Side-chain changes in a nanobody against a YlbF family regulator

The starting design was a 118-residue nanobody (VHH), modelled against a YlbF family regulator from Methanothermobacter, where it lay across an acidic helix and the loops beside it. All structures and binding outcomes here were computed, and none was measured.

Target: MVIDPRFYKEQVEELGIEGIEIDPSSEEEALRILREVEDAIRNLKRIRYNLHMDMRLIRREYLEKMRDPDIRGDVKRRRALMDERDNLLGPYEGVDRIIDTLLEQLEEASIFLREYAGLEIASTEEW

Starting nanobody: EVQLVESGGGLVQPGGSLTLSCAASGSISSSDIMAWYRQAPGKKRELVAGIVGGMVLKYMDSVKGRFTISRDNAKNSVYLQMNSLRAEDTAVYYCAARAPSSKSFPYWGQGTLVTVSS

Predicted structure:
Amino acid sequence: MVIDPRFYKEQVEELGIEGIEIDPSSEEEALRILREVEDAIRNLKRIRYNLHMDMRLIRREYLEKMRDPDIRGDVKRRRALMDERDNLLGPYEGVDRIIDTLLEQLEEASIFLREYAGLEIASTEEW
Amino acid sequence: EVQLVESGGGLVQPGGSLTLSCAASGSISSSDIMAWYRQAPGKKRELVAGIVGGMVLKYMDSVKGRFTISRDNAKNSVYLQMNSLRAEDTAVYYCAARAPSSKSFPYWGQGTLVTVSS
Repeated sequence: MVIDPRFYKEQVEELGIEGIEIDPSSEEEALRILREVEDAIRNLKRIRYNLHMDMRLIRREYLEKMRDPDIRGDVKRRRALMDERDNLLGPYEGVDRIIDTLLEQLEEASIFLREYAGLEIASTEEW
Repeated sequence: EVQLVESGGGLVQPGGSLTLSCAASGSISSSDIMAWYRQAPGKKRELVAGIVGGMVLKYMDSVKGRFTISRDNAKNSVYLQMNSLRAEDTAVYYCAARAPSSKSFPYWGQGTLVTVSS
């Protein structure tokens, strides 16, 4: 049984990533904010793992349905099953794209914070 | 290719306010870093504020509390609300963008002039 994709979207929203203010005033503050960013990344990856597991279960279920002899030889029925699968997967793929986008943004924030705190050599000339 | 167009500059009295806008076109996403820079005559260009997605990365120390960077990802636009303007804020303001993989800002607007004067 798979979880409703709206539940995954709610889990992502509950992380409060849009509300994270980076702008550190000190190296100590930058390290504290970096910990918040790293926790958000970890939580997003956990949500994505569970999301991908449900997507895999959906794909497997429809592969099994298409092995039915009555389906295998019927182009119209196979197309209907593929459309049904794709409609079901669509919302999961939407949340997956949101997670990928947020992970990219958080990685940039983490690079900035590490450079600010003196943990890494500055990679961007104009910061 | 990305094109950036600034607007909203002008002449304002000390203590006044202006809102700058930067419209981005082309292949830009909310994961790209966008920033405002400024350059006064005879001075080196300096970072004013930077943002990725909805997360503000940095403000220049002298503008903290007076300027606010924000972003509207649906419109591919970034804004700079400038309050409590001072004569030393007089400069050409530039919008800049870079992809996450870039080490520098390859995309720049042509700039918009802000003059703070009595």

Residues are numbered sequentially along each chain, not by an antibody scheme. In the binder's CDR1, Ser30 hydrogen-bonded to target Gln105, Ser31 bonded to Thr101 and Glu104, and Ile33 rested against Glu108. CDR2 spanned that helix and the target loop around Ile22 and Asp23. In CDR3, Arg98 and Pro100 both met target Glu108. From the framework, Leu47 touched target Trp127, and Lys64 paired with target Asp23.

With S31H, the binder's predicted hold on the target loosened sharply. Serine had hydrogen-bonded to the backbone of target Thr101 and to Glu104, whereas the histidine variant could not be placed reliably. An imidazole ring was probably too large to sit so near the helix.

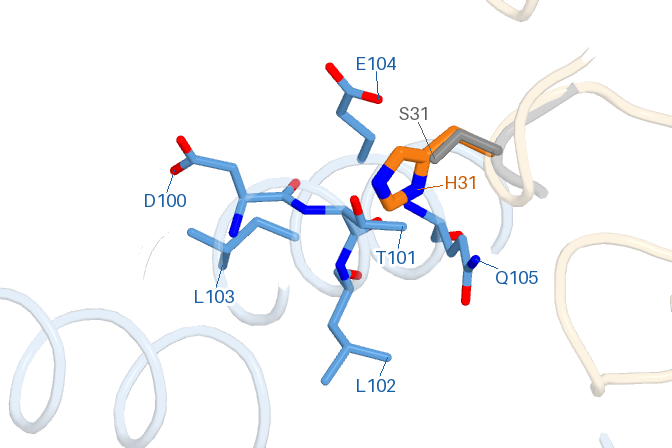
S31H laid onto the starting pose near target Thr101, Glu104 and Gln105, with the old side chain gray, the new one orange and target residues blue. These views use one predicted model apiece and draw its polar contacts as dashes; the text follows the consensus of the predictions, so the two can differ.

Once the binder acquired S30N, the complex was expected to be less stable than the starting one. Ser30 had bonded to target Gln105 through both backbone and side chain. Asparagine is also polar, but its extra length may have spoiled that geometry; the model was too uncertain to tell.

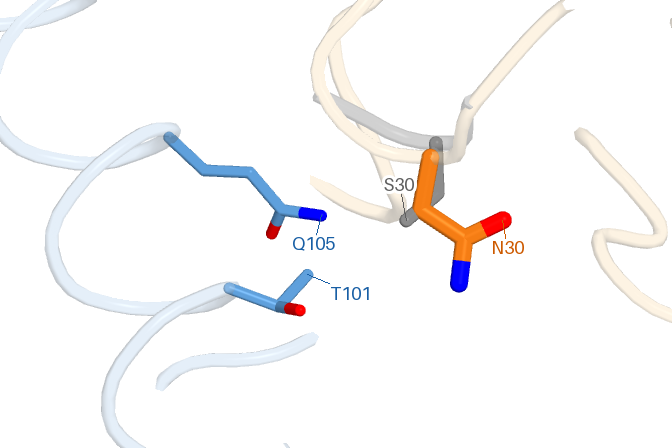
S30N beside target Thr101 and Gln105.

The R98I change hurt predicted binding badly. Arginine had formed a salt bridge with target Glu108 and a hydrogen bond to Thr124. Isoleucine can supply neither, which may explain why no dependable pose emerged.

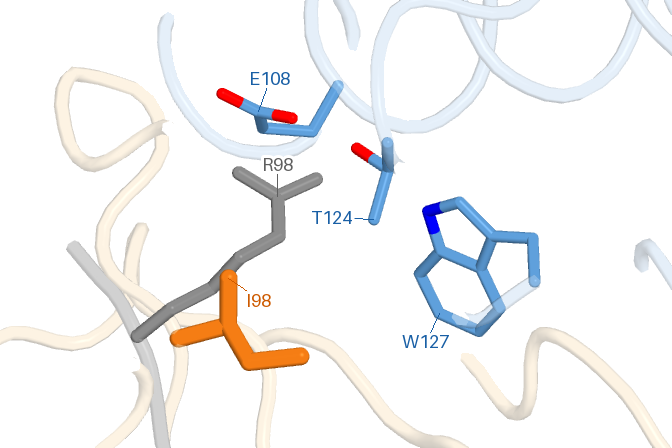
R98I laid onto the starting pose, with target Glu108, Thr124 and Trp127.

The Y59N mutant was predicted to bind far less avidly than the starting design. Tyr59 had bonded to target Asp23 through its backbone, which asparagine could in principle also do. That contact therefore did not explain the loss, and the variant's placement was uncertain.

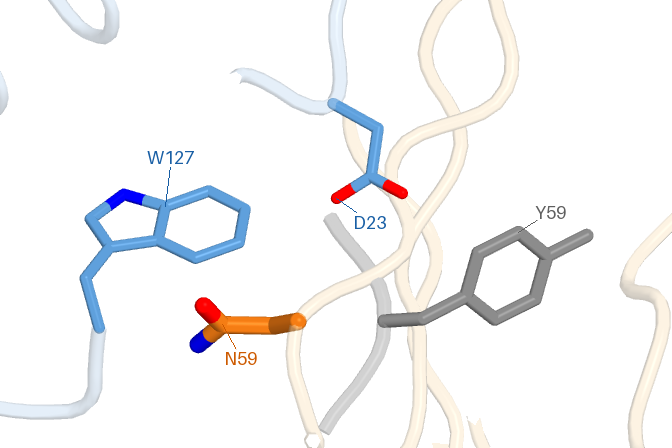
Y59N laid onto the starting pose, with target Asp23 and Trp127.

With P100N, the modelled grip on the target became much weaker. Proline had leaned against target Glu108, and no trustworthy arrangement was found for its replacement. Because proline restricts the backbone, it may also have held CDR3 in a suitable shape.

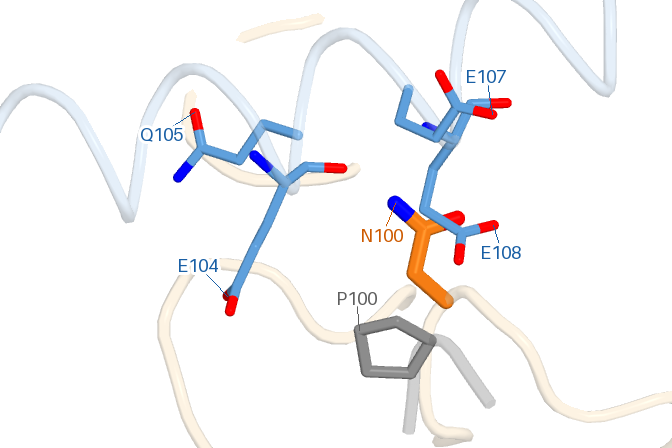
P100N laid onto the starting pose, with target Glu104, Glu107 and Glu108.

When the binder took on I33V, the complex was predicted to be far more stable, and this variant became the current lead. Isoleucine had contacted target Glu108; valine kept that contact and also met Trp127. Valine is similarly branched but one carbon smaller, so it may have let the target's indole ring settle closer. The next variants all carried Val33.

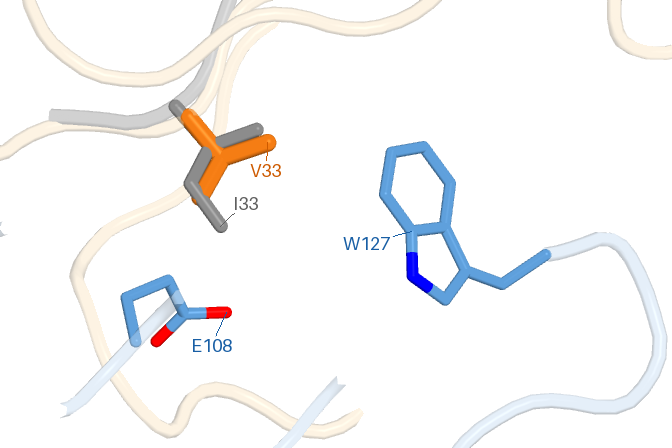
I33V beside target Glu108 and Trp127.

The S31T change was very harmful to computed binding. In the current lead, Ser31 touched target Glu104 and hydrogen-bonded to it. Threonine lay against target Thr101 and Glu104 without that bond, suggesting that its added methyl group turned the hydroxyl away from its partner.

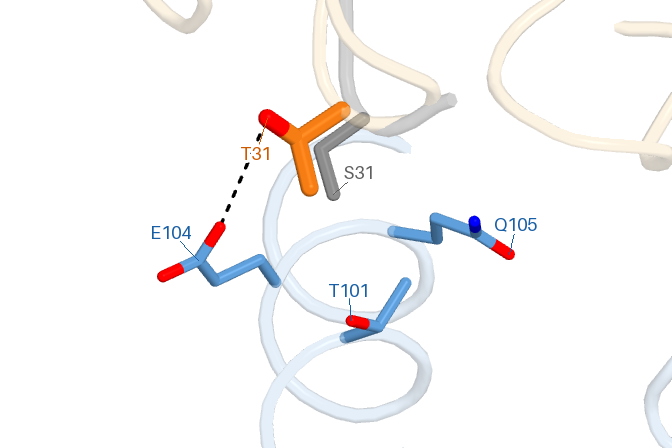
S31T beside target Thr101, Glu104 and Gln105.

The S31Y mutant was expected to bind much less avidly than the current lead. Serine's close fit against target Glu104 gave way to an ill-defined complex. Tyrosine has a hydroxyl too, but carries it at the end of a ring for which there was probably no room.

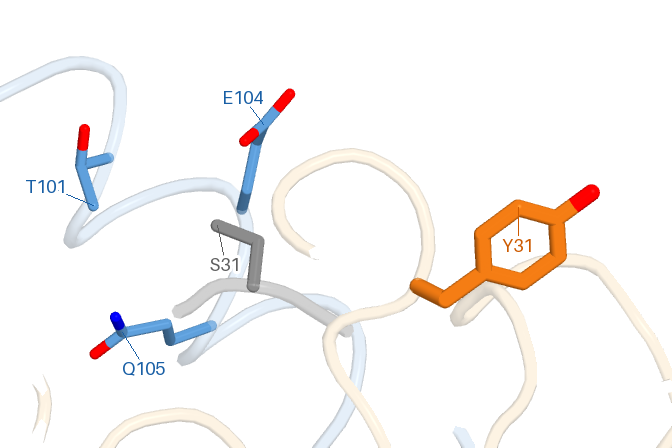
S31Y laid onto the lead's pose, with target Thr101, Glu104 and Gln105.

With R98Y, the predicted hold slackened greatly. Tyrosine could not reproduce the salt bridge from Arg98 to target Glu108, and its own contacts could not be assigned. Size and polarity were apparently no substitute for positive charge.

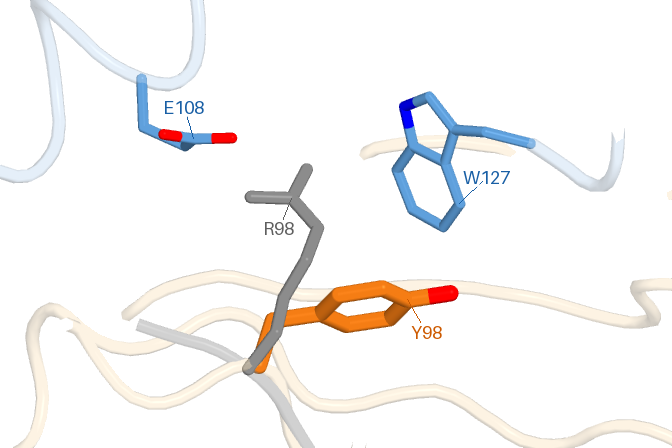
R98Y laid onto the lead's pose, with target Glu108 and Trp127.

Given F105Y in the binder's CDR3, the modelled complex was about as stable as before. Phenylalanine had rested on target Trp127, while tyrosine only grazed Glu126. Binder Arg98 gained a contact with Trp127, perhaps offsetting the loss. The current lead kept Phe105.

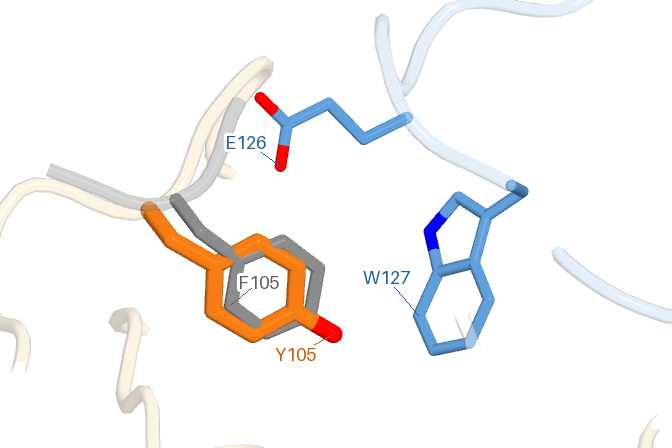
F105Y beside target Glu126 and Trp127.

The S31R change severely impaired predicted binding. Arginine might seem a natural partner for target Glu104, to which serine had hydrogen-bonded, yet the variant found no convincing position. Its bulk probably outweighed any benefit of opposite charge.

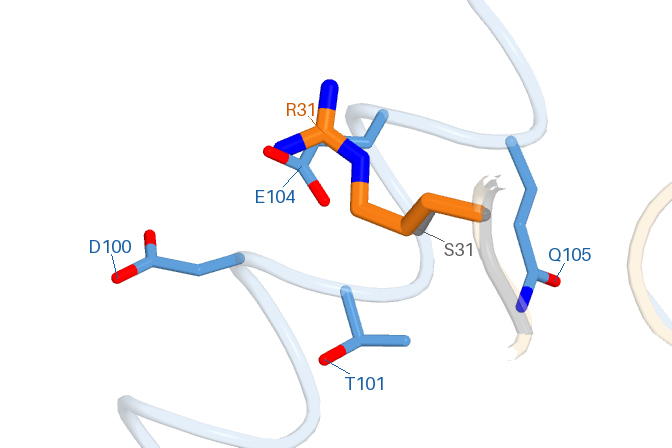
S31R laid onto the lead's pose, with target Asp100, Thr101, Glu104 and Gln105.

The S101R mutant was predicted to bind more avidly than the current lead, and replaced it. This CDR3 position kept its backbone hydrogen bond to target Glu108, while arginine added a salt bridge to Glu107 and packed against Ile111. A long side chain with a charged tip seemed well suited to an acid and a hydrophobic residue one helical turn apart. Binder Ser31 also regained its bond to the backbone of target Thr101. Subsequent variants were built on I33V+S101R.

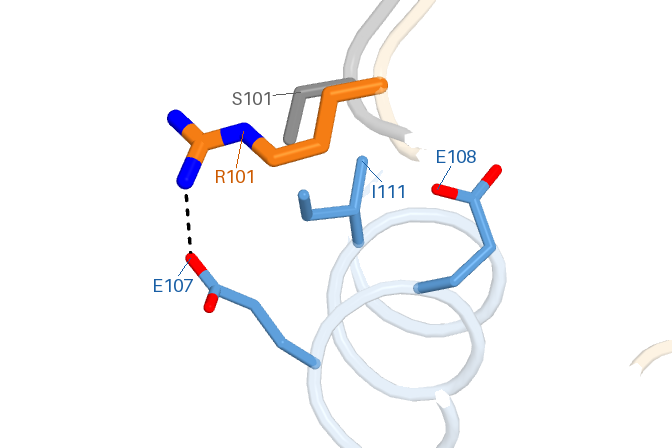
S101R beside target Glu107, Glu108 and Ile111.

With V33R, the computed hold on the target loosened. Arginine retained valine's contacts with target Glu108 and Trp127 and even added a salt bridge to Glu108. However, binder Leu57 traded target Ile22 for Phe112, and binder Arg101 lost its packing against Ile111. Accommodating the large side chain may have cost more than the new ion pair returned.

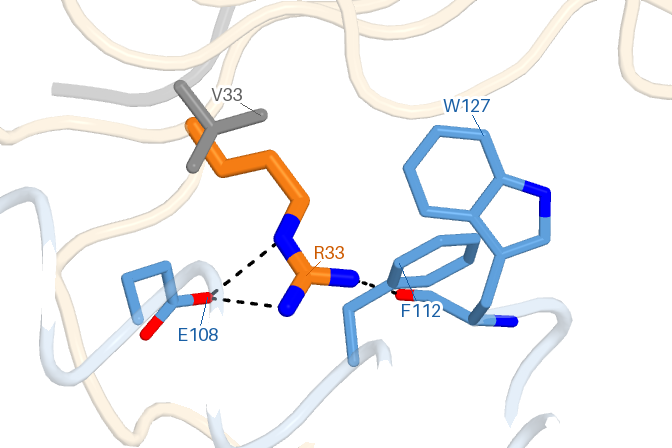
V33R beside target Glu108, Phe112 and Trp127.

When S31T was added to I33V+S101R, the complex was expected to be less stable. Threonine touched target Thr101 and Glu104 but lost serine's hydrogen bonds to both. Elsewhere, binder Pro100 gained packing and Arg101 a salt bridge with Glu104, while Met55 lost contact with target Ile22. The penalty was milder than in the earlier background, but again pointed to the placement of the hydroxyl.

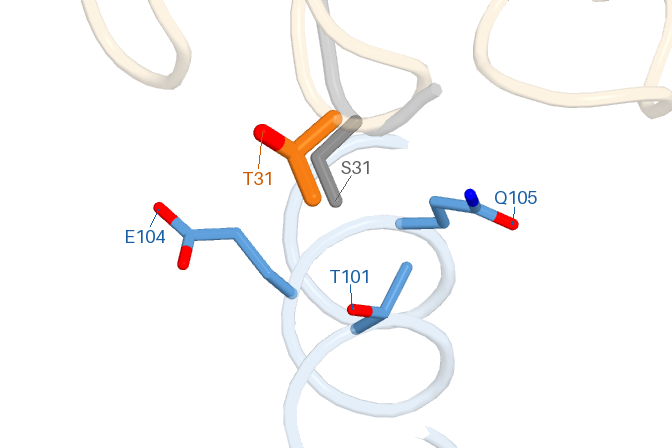
S31T in the I33V+S101R background, beside target Thr101, Glu104 and Gln105.

The V52T change in CDR2 greatly reduced predicted binding. Both residues sat against target Gln105, so the contacts did not account for the result. Threonine replaces a methyl group with a hydroxyl, and burying that polar group without a partner was one possible cost.

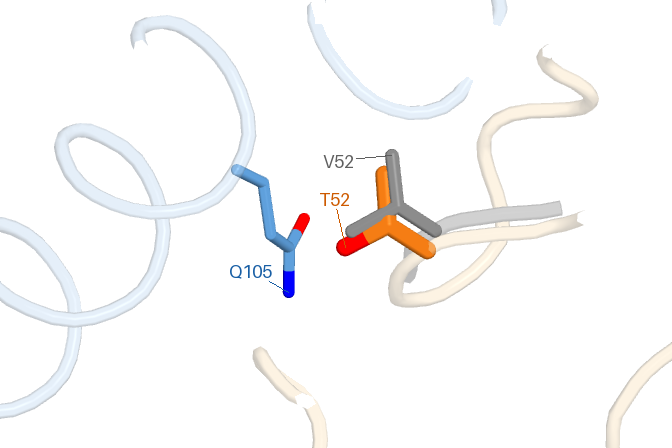
V52T beside target Gln105.

The M55E mutant was modelled as binding far less avidly than the current lead. Methionine had nestled among target Ile20, Ile22, Gln105 and Leu106, between loop and helix. The glutamate variant had no reliable pose, plausibly because a negative charge suited neither this largely hydrophobic patch nor the acidic surface around it.

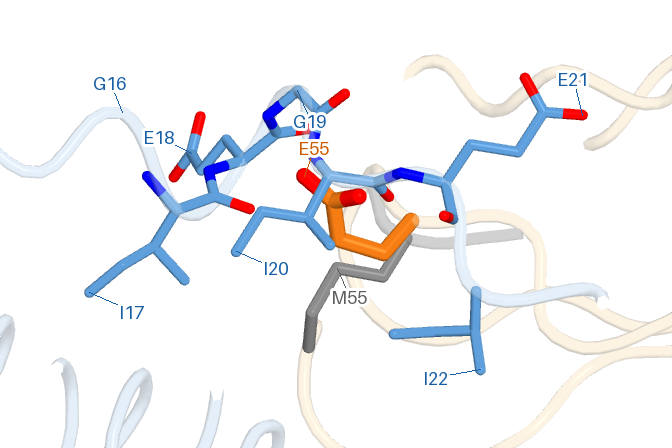
M55E laid onto the lead's pose, with target Ile17, Glu18, Ile20, Glu21 and Ile22.

With R98G, the binder's predicted grip weakened drastically. The salt bridge to target Glu108 disappeared, and glycine made no lasting contact in its place. Binder Ser31 also lost its packing against target Glu104, and Lys103 its backbone bond to target Glu125. As with isoleucine and tyrosine, the missing charge was the likeliest cause, perhaps compounded here by a more flexible loop.

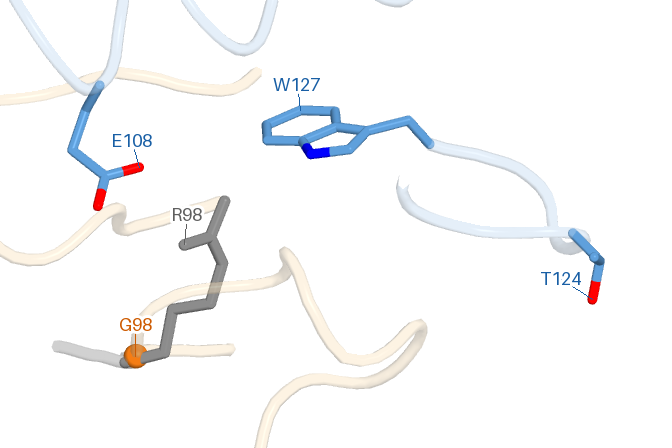
R98G beside target Glu108, Thr124 and Trp127.

The best design overall was I33V+S101R. Its predicted binding was far better than that of the starting design, although the interface was modelled with only moderate confidence.

Final nanobody: EVQLVESGGGLVQPGGSLTLSCAASGSISSSDVMAWYRQAPGKKRELVAGIVGGMVLKYMDSVKGRFTISRDNAKNSVYLQMNSLRAEDTAVYYCAARAPRSKSFPYWGQGTLVTVSS

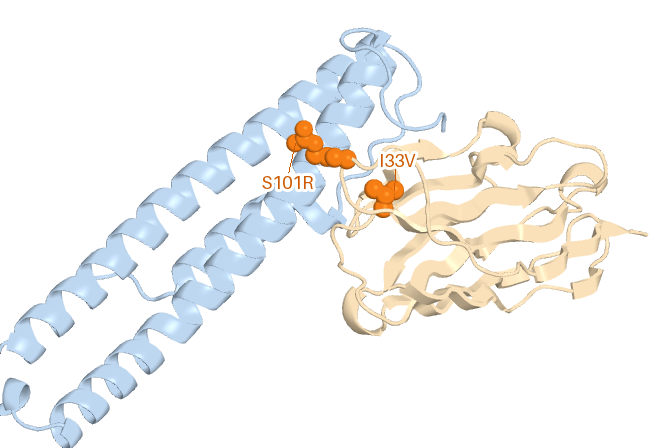
The whole final complex, with the target pale blue, the binder pale orange and the side chains from I33V+S101R as orange spheres.

Taken together, the predictions favored a binder that met the acidic helix with positive charge at particular places: Arg98 facing target Glu108, and Arg101 reaching Glu107 while lying against Ile111. Arginine at binder position 31 or 33 was unfavorable. CDR1 did best with small residues, namely Ser30 and Ser31 for close hydrogen bonds to the helix and Val33 for packing against target Glu108 and Trp127.

Around these, the models preferred nonpolar Val52 and Met55 in the binder, along with Tyr59 and Pro100, while position 105 accepted either phenylalanine or tyrosine. Binder Val56, Leu57 and Tyr59 tied CDR2 to target Ile22 and Asp23 through backbone hydrogen bonds. The changes to avoid, by these predictions, were enlarging Ser30 or Ser31, removing the charge at 98, replacing Tyr59 or Pro100 with asparagine, and putting a hydroxyl at 52 or an acid at 55.